Binder design against an archaeal B box-type domain-containing protein

The target was a B box-type domain-containing protein from an Archaeoglobales archaeon, possibly a single domain of it.

Target sequence: MECEICGKKAEAVCPRCYRYICRECSDPITLECIDCSSIKRVLEEDLLRYVEKLKKKLEYMEKVFSKCFECPLYKDSIMSCMRKTKELESLAKLESYERVFDEVADLKERAKNLAVNYLVRLKMS

Starting binder sequence: NKEKNKKLFEVAKYALKKVMKGKDSEDARFIVHLIKLLFEDDDDDDSIEIKEMVKEYLKKQEQ

All structures and binding changes described here were predicted by computation, not measured.

Step 1. The starting binder served as the first parent sequence. Its Ile50, in helix 3 and without lasting target contact, was changed to Val. In summary, the change was neutral for predicted binding, and the parent was kept. Valine also stayed clear of the target, so the lost methyl group probably mattered little.

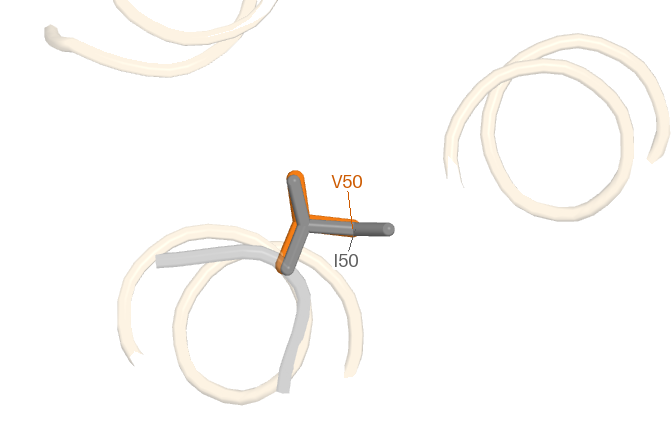
Ile50 to Val, with no target residue near enough to draw; close-ups show the old side chain in gray, the new in orange and target residues in blue. The close-ups each come from a single predicted structure, whose polar contacts are dashed; the description keeps to bonds found in a majority of the models.

Step 2. Two substitutions were made in binder helix 2, Asp27 to His and Leu37 to Ile. Asp27 had formed a salt bridge with target Lys75, and Leu37 had rested against target Met79 and Met82. The predicted verdict was destabilizing for binding, and the pair was dropped. His27 hydrogen-bonded to Lys75 and touched target Leu122. Ile37 kept both methionines and added packing and a backbone hydrogen bond with target Lys86. The lost charge pair or isoleucine's poorer fit in a helix may have outweighed these gains, but the two effects were not separated.

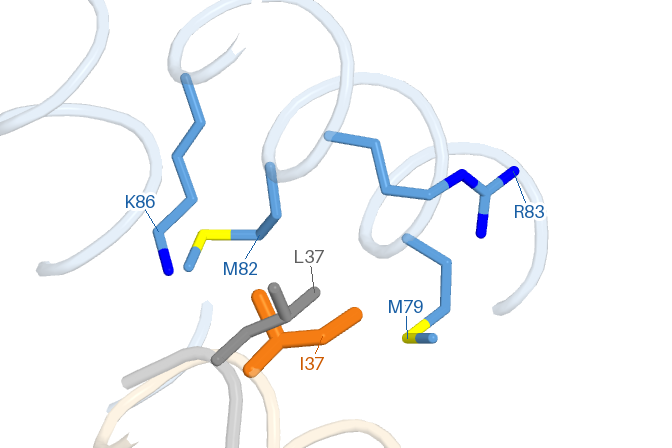
Leu37 to Ile, with target Met79, Met82, Arg83 and Lys86.

Step 3. The binder received Tyr14 to Asn in helix 1 and Asp27 to Phe in helix 2. The tyrosine had lain against target Lys123, and the aspartate had paired with target Lys75. Taken together, the substitutions were favorable for predicted binding, and the variant became the parent sequence. Asn14 made no persistent contact, Phe27 lay against Lys75 and target Leu122, and binder Ile31 gained target Leu119. A ring covering a leucine and the hydrocarbon stem of a lysine may be worth more than an exposed salt bridge, although either substitution could have supplied the gain.

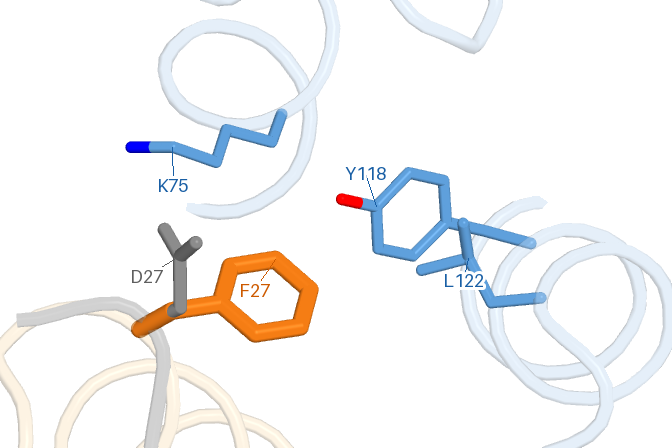
Asp27 to Phe, with target Lys75, Tyr118 and Leu122.

Step 4. Binder Phe27 was changed to Lys and Phe30, one turn along helix 2, to His. Phe27 had covered target Lys75 and Leu122, and Phe30 target Lys75, Met79 and Tyr118. The pair appeared to hurt predicted binding severely and was discarded. Lys27 retained only Leu122 and His30 only Lys75. Binder Leu34 picked up Tyr118, but Ile31 lost target Leu119. Reduced nonpolar coverage and a positive charge near Lys75 were both plausible causes.

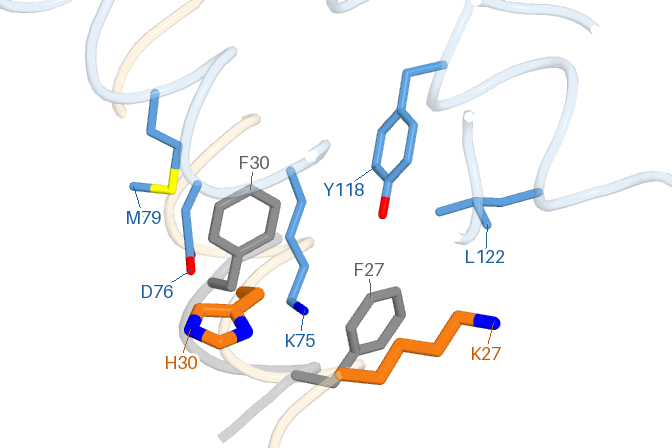
Phe30 to His and Phe27 to Lys, with target Lys75, Asp76, Met79, Tyr118 and Leu122.

Step 5. Phe27 to Leu was combined with Leu38 to Phe, both in binder helix 2. Phe27 had contacted target Lys75 and Leu122, while Leu38 had sat among target Met82, Lys112 and Ala115. The computed result was a large setback, so the parent stood. Leu27 only grazed target Tyr118 and Leu122. Phe38 kept the old contacts and extended to target Val116 and Leu119. Leucine may have been too small at 27, or the ring too bulky at 38; the added contacts did not make up the loss.

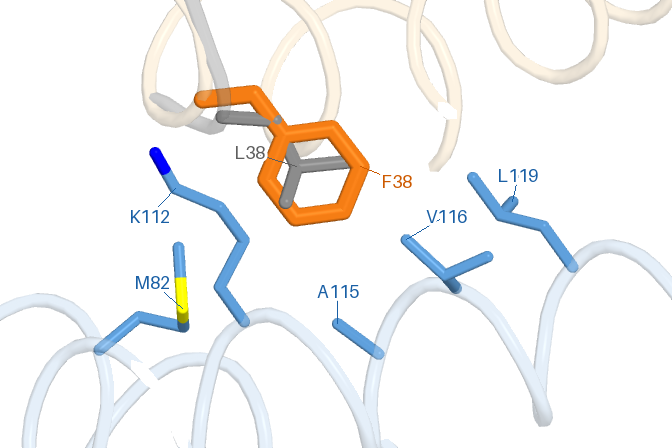
Leu38 to Phe, with target Met82, Lys112, Ala115, Val116 and Leu119.

Step 6. Binder Leu8, which touched target Val116 from helix 1, was changed to His. The variant was predicted to stabilize binding and became the parent sequence. His8 kept Val116, lay against target Lys112 and hydrogen-bonded to target Asn113. Binder Val11 also gained Val116, while Leu37 lost a contact with target Lys86. Histidine probably suited this border between nonpolar and polar surface because its ring can both pack and form hydrogen bonds.

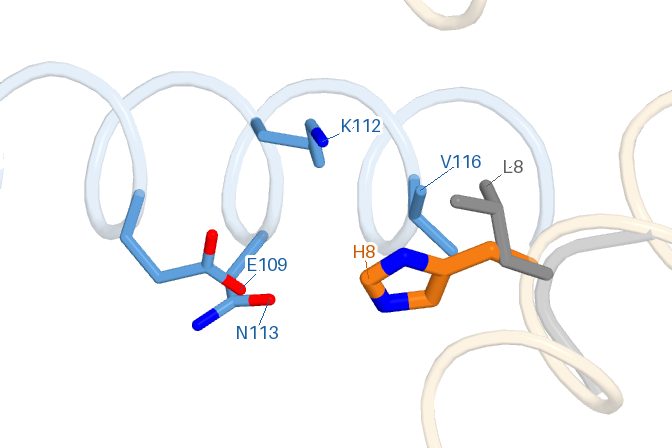
Leu8 to His, with target Glu109, Lys112, Asn113 and Val116.

Step 7. Binder Asn14, which had no regular partner on the target, was returned to Tyr. Here the computed binding verdict was unfavorable, and Asn was kept. Tyr14 touched Met124 and Ser125 at the target's C-terminus and hydrogen-bonded to the Met124 backbone. These contacts did not explain the loss, but the result suggested that removing the tyrosine had contributed in step 3.

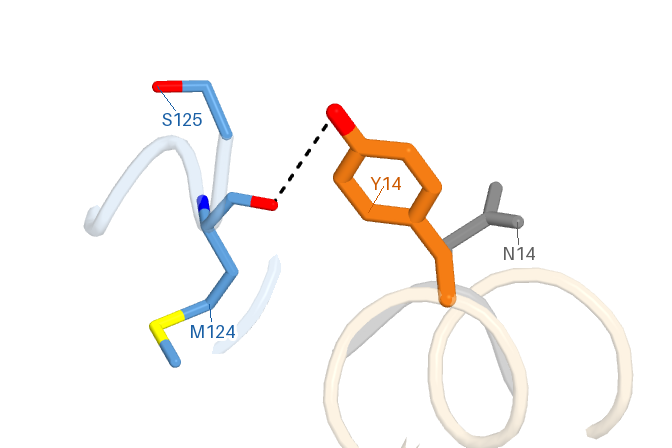
Asn14 to Tyr, with target Met124 and Ser125.

Step 8. Binder His8 was returned to Leu, and Tyr57 in helix 3 was changed to Phe. His8 had engaged target Lys112, Asn113 and Val116, whereas Tyr57 had no stable contact. The pair seemed to weaken modelled binding and was not retained. Leu8 held only Val116, and Phe57 remained off the interface. Binder Asn14 reached target Lys123, but Val11, Lys18 and Ile35 lost target Val116, Met124 and Leu119, respectively. Given step 6, losing the histidine was the likelier cause.

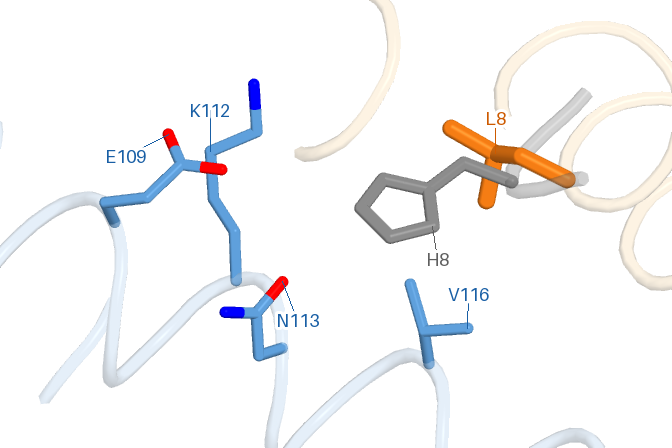
His8 to Leu, with target Glu109, Lys112, Asn113 and Val116.

Step 9. Binder Lys2, at the start of helix 1 and free of lasting target contact, was changed to Glu. Overall, this was a neutral change in predicted binding, and the parent was kept. Glu2 found no partner either, presumably leaving the reversed charge too distant to matter.

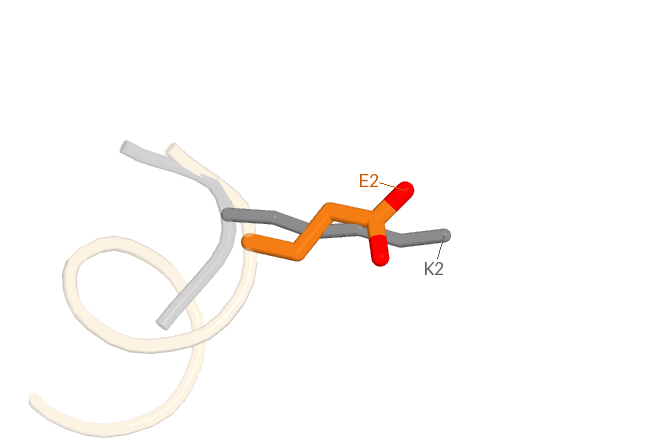
Lys2 to Glu, with no target residue near enough to draw.

Step 10. Ala15 to Leu in binder helix 1 was paired with Asp42 to Tyr in the loop after helix 2. Ala15 had lightly brushed target Leu119 and Met124, and Asp42 had formed a salt bridge with target Lys112. The variant was computed to destabilize binding and was set aside. Leu15 pressed against both of alanine's neighbors. Tyr42 scarcely reached Lys112, which paired with binder Asp41 instead. Binder Ile31 gained target Leu122, but the His8 hydrogen bond to target Asn113 disappeared, as did the contacts of binder Val11 with Val116 and Ile35 with Leu119. Crowding at 15 or the missing charge at 42 could have been responsible.

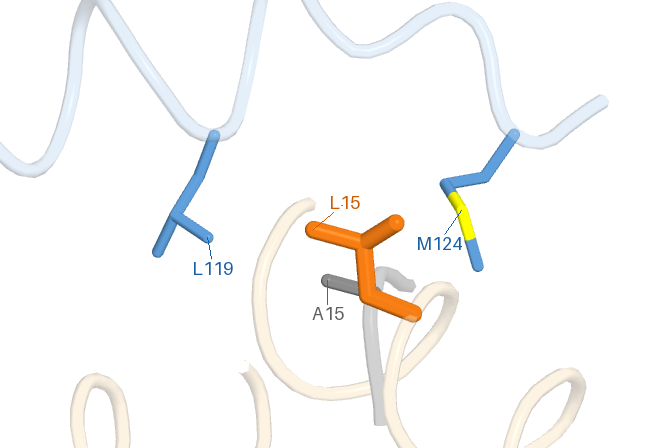
Ala15 to Leu, with target Leu119 and Met124.

Step 11. Binder helix 1 received Lys4 to Met and Asn14 to Tyr, at positions with no sustained target contact. Considered as a pair, they were unfavorable for predicted binding, and neither was carried forward. Met4 skimmed target Asn113, Tyr14 lay against target Lys123, and binder Lys18 lost target Met124. In light of step 7, the tyrosine was the more probable cause.

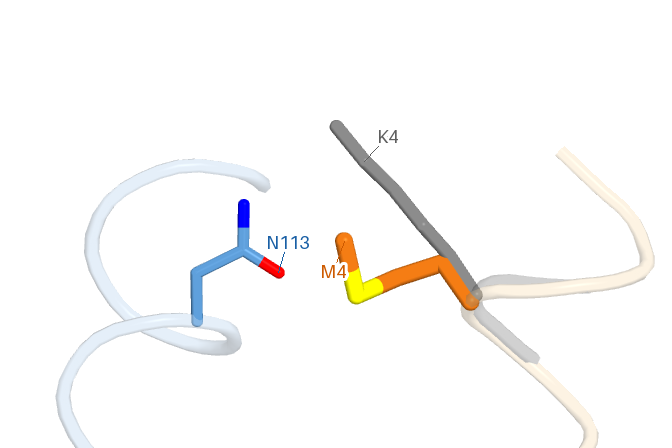
Lys4 to Met, with target Asn113.

Step 12. Binder Val11 in helix 1 was changed to Phe, and Leu38 in helix 2 to Lys. Val11 had fitted against target Val116, Leu119 and Val120, and Leu38 against target Met82, Lys112, Ala115 and Val116. The combination appeared very damaging to predicted binding and was dropped. The variant could not be placed reliably on the target, so its contacts were unknown. A large ring in valine's space, or a positive charge on a largely nonpolar patch beside Lys112, might each have disrupted the fit.

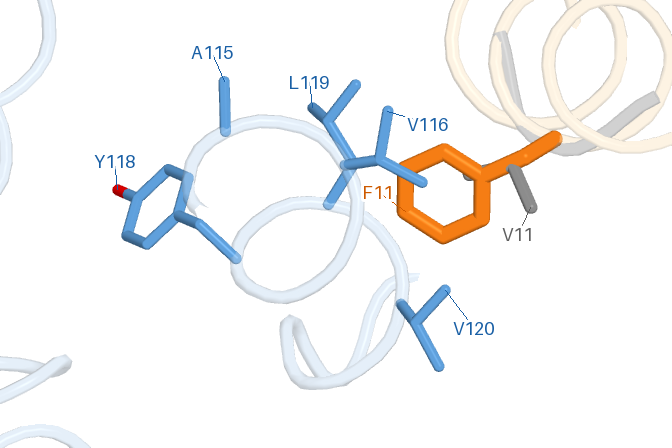
Val11 to Phe, overlaid on the parent's pose, with target Ala115, Val116, Tyr118, Leu119 and Val120.

Step 13. Binder Lys13, in helix 1 but not engaged with the target, was changed to Phe. The prediction amounted to a neutral change, and the parent remained. Phe13 was equally unengaged, suggesting that a nonpolar ring adds little without a surface to cover.

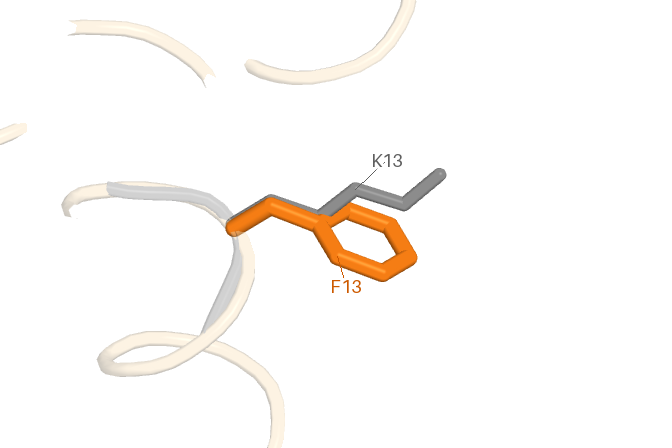
Lys13 to Phe, with no target residue near enough to draw.

Step 14. Ile50 to Val was tried again on the current parent, where this helix 3 residue still lay off the interface. The computed verdict was neutral for binding, and Ile was kept. As in step 1, valine made no lasting target contact.

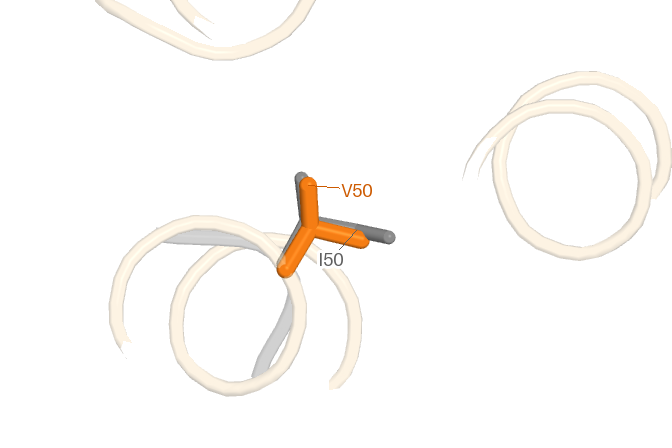
Ile50 to Val, with no target residue near enough to draw.

Step 15. Binder Lys4, without a regular target partner, was changed to Met on its own. Viewed alone, the substitution was neutral for predicted binding and was not adopted. Met4 again only skimmed target Asn113, which supported assigning the loss in step 11 to Tyr14.

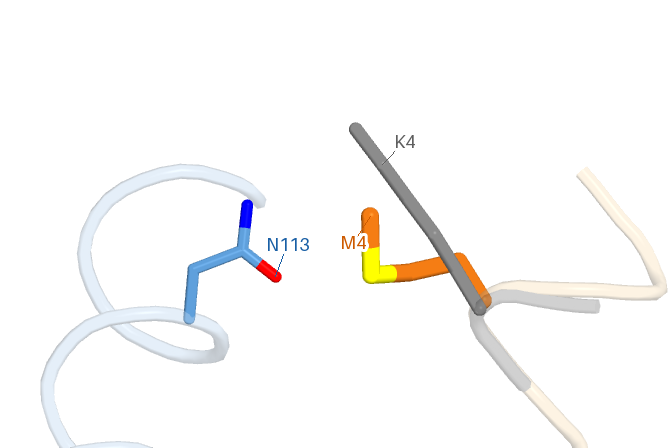
Lys4 to Met, with target Asn113.

Step 16. Binder Ala15, in faint contact with target Leu119 and Met124, was changed to Leu alone. This seemed to hurt modelled binding, and Ala was retained. Leu15 rested on Leu119, while binder Val11 gained target Lys123 and Leu34 gained target Ile78. As in step 10, however, His8 lost its hydrogen bond to Asn113 and Val11 lost Val116; binder Lys18 also left Met124. The larger side chain probably shifted helix 1 out of its preferred position.

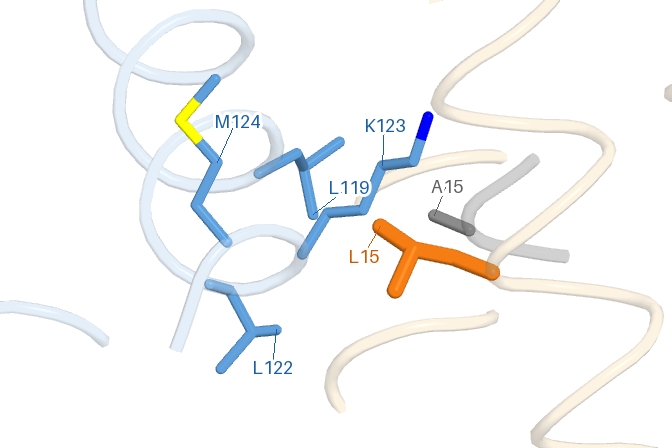
Ala15 to Leu, with target Leu119, Leu122, Lys123 and Met124.

Step 17. Binder Leu38, seated among target Met82, Lys112, Ala115 and Val116, was changed to Glu. In sum, this was a large setback for predicted binding, and the parent was kept. No dependable bound arrangement emerged. Although Lys112 offered an opposite charge, burying a carboxylate against the nonpolar residues was probably too costly.

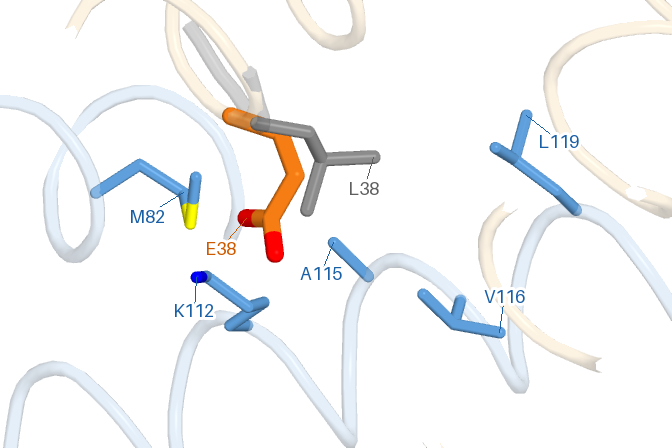
Leu38 to Glu, overlaid on the parent's pose, with target Met82, Lys112, Ala115, Val116 and Leu119.

The best design was the parent sequence from step 6, carrying Leu8 to His, Tyr14 to Asn and Asp27 to Phe. Its interface was modelled with confidence, and it was predicted to bind far better than the starting binder.

Final binder sequence: NKEKNKKHFEVAKNALKKVMKGKDSEFARFIVHLIKLLFEDDDDDDSIEIKEMVKEYLKKQEQ

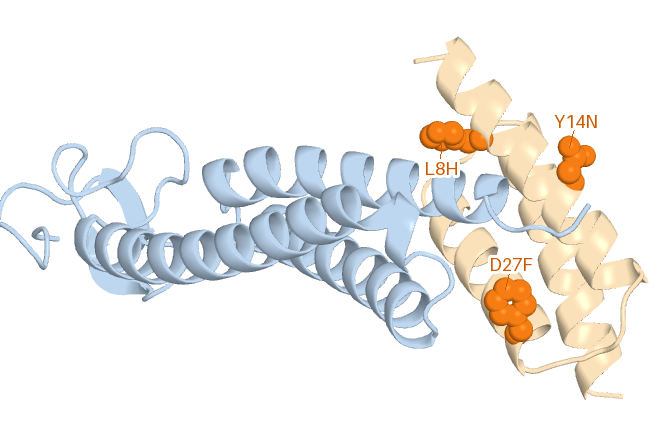
The final complex, with the target in pale blue, the binder in pale orange and the side chains that differ from the start as orange spheres.

For this target, the predictions favored a closely fitted nonpolar core. Binder Phe30, Ile31, Leu34, Ile35, Leu37 and Leu38 in helix 2, with Val11 in helix 1, covered target Met79, Met82, Ala115, Val116, Leu119 and Val120. Leucine was preferred at 38, where Glu alone was severely unfavorable, as were the pairs containing Lys or Phe. Phenylalanine was favored at 27, against target Lys75 and Leu122, although that position was never changed alone.

At the edges, the predictions favored His at binder position 8 for packing and a hydrogen bond to target Asn113, small Ala over Leu at 15, and Asn over Tyr at 14. Binder Asp41 and Asp42 supplied negative charge to target Lys86, Lys108 and Lys112, though Asp41 also lay near the like-charged target Glu89. Single substitutions at binder positions 2, 4, 13 and 50 made little difference. The predictions argued against charge in the core and extra bulk at 14 and 15, even when the larger side chain made new contacts.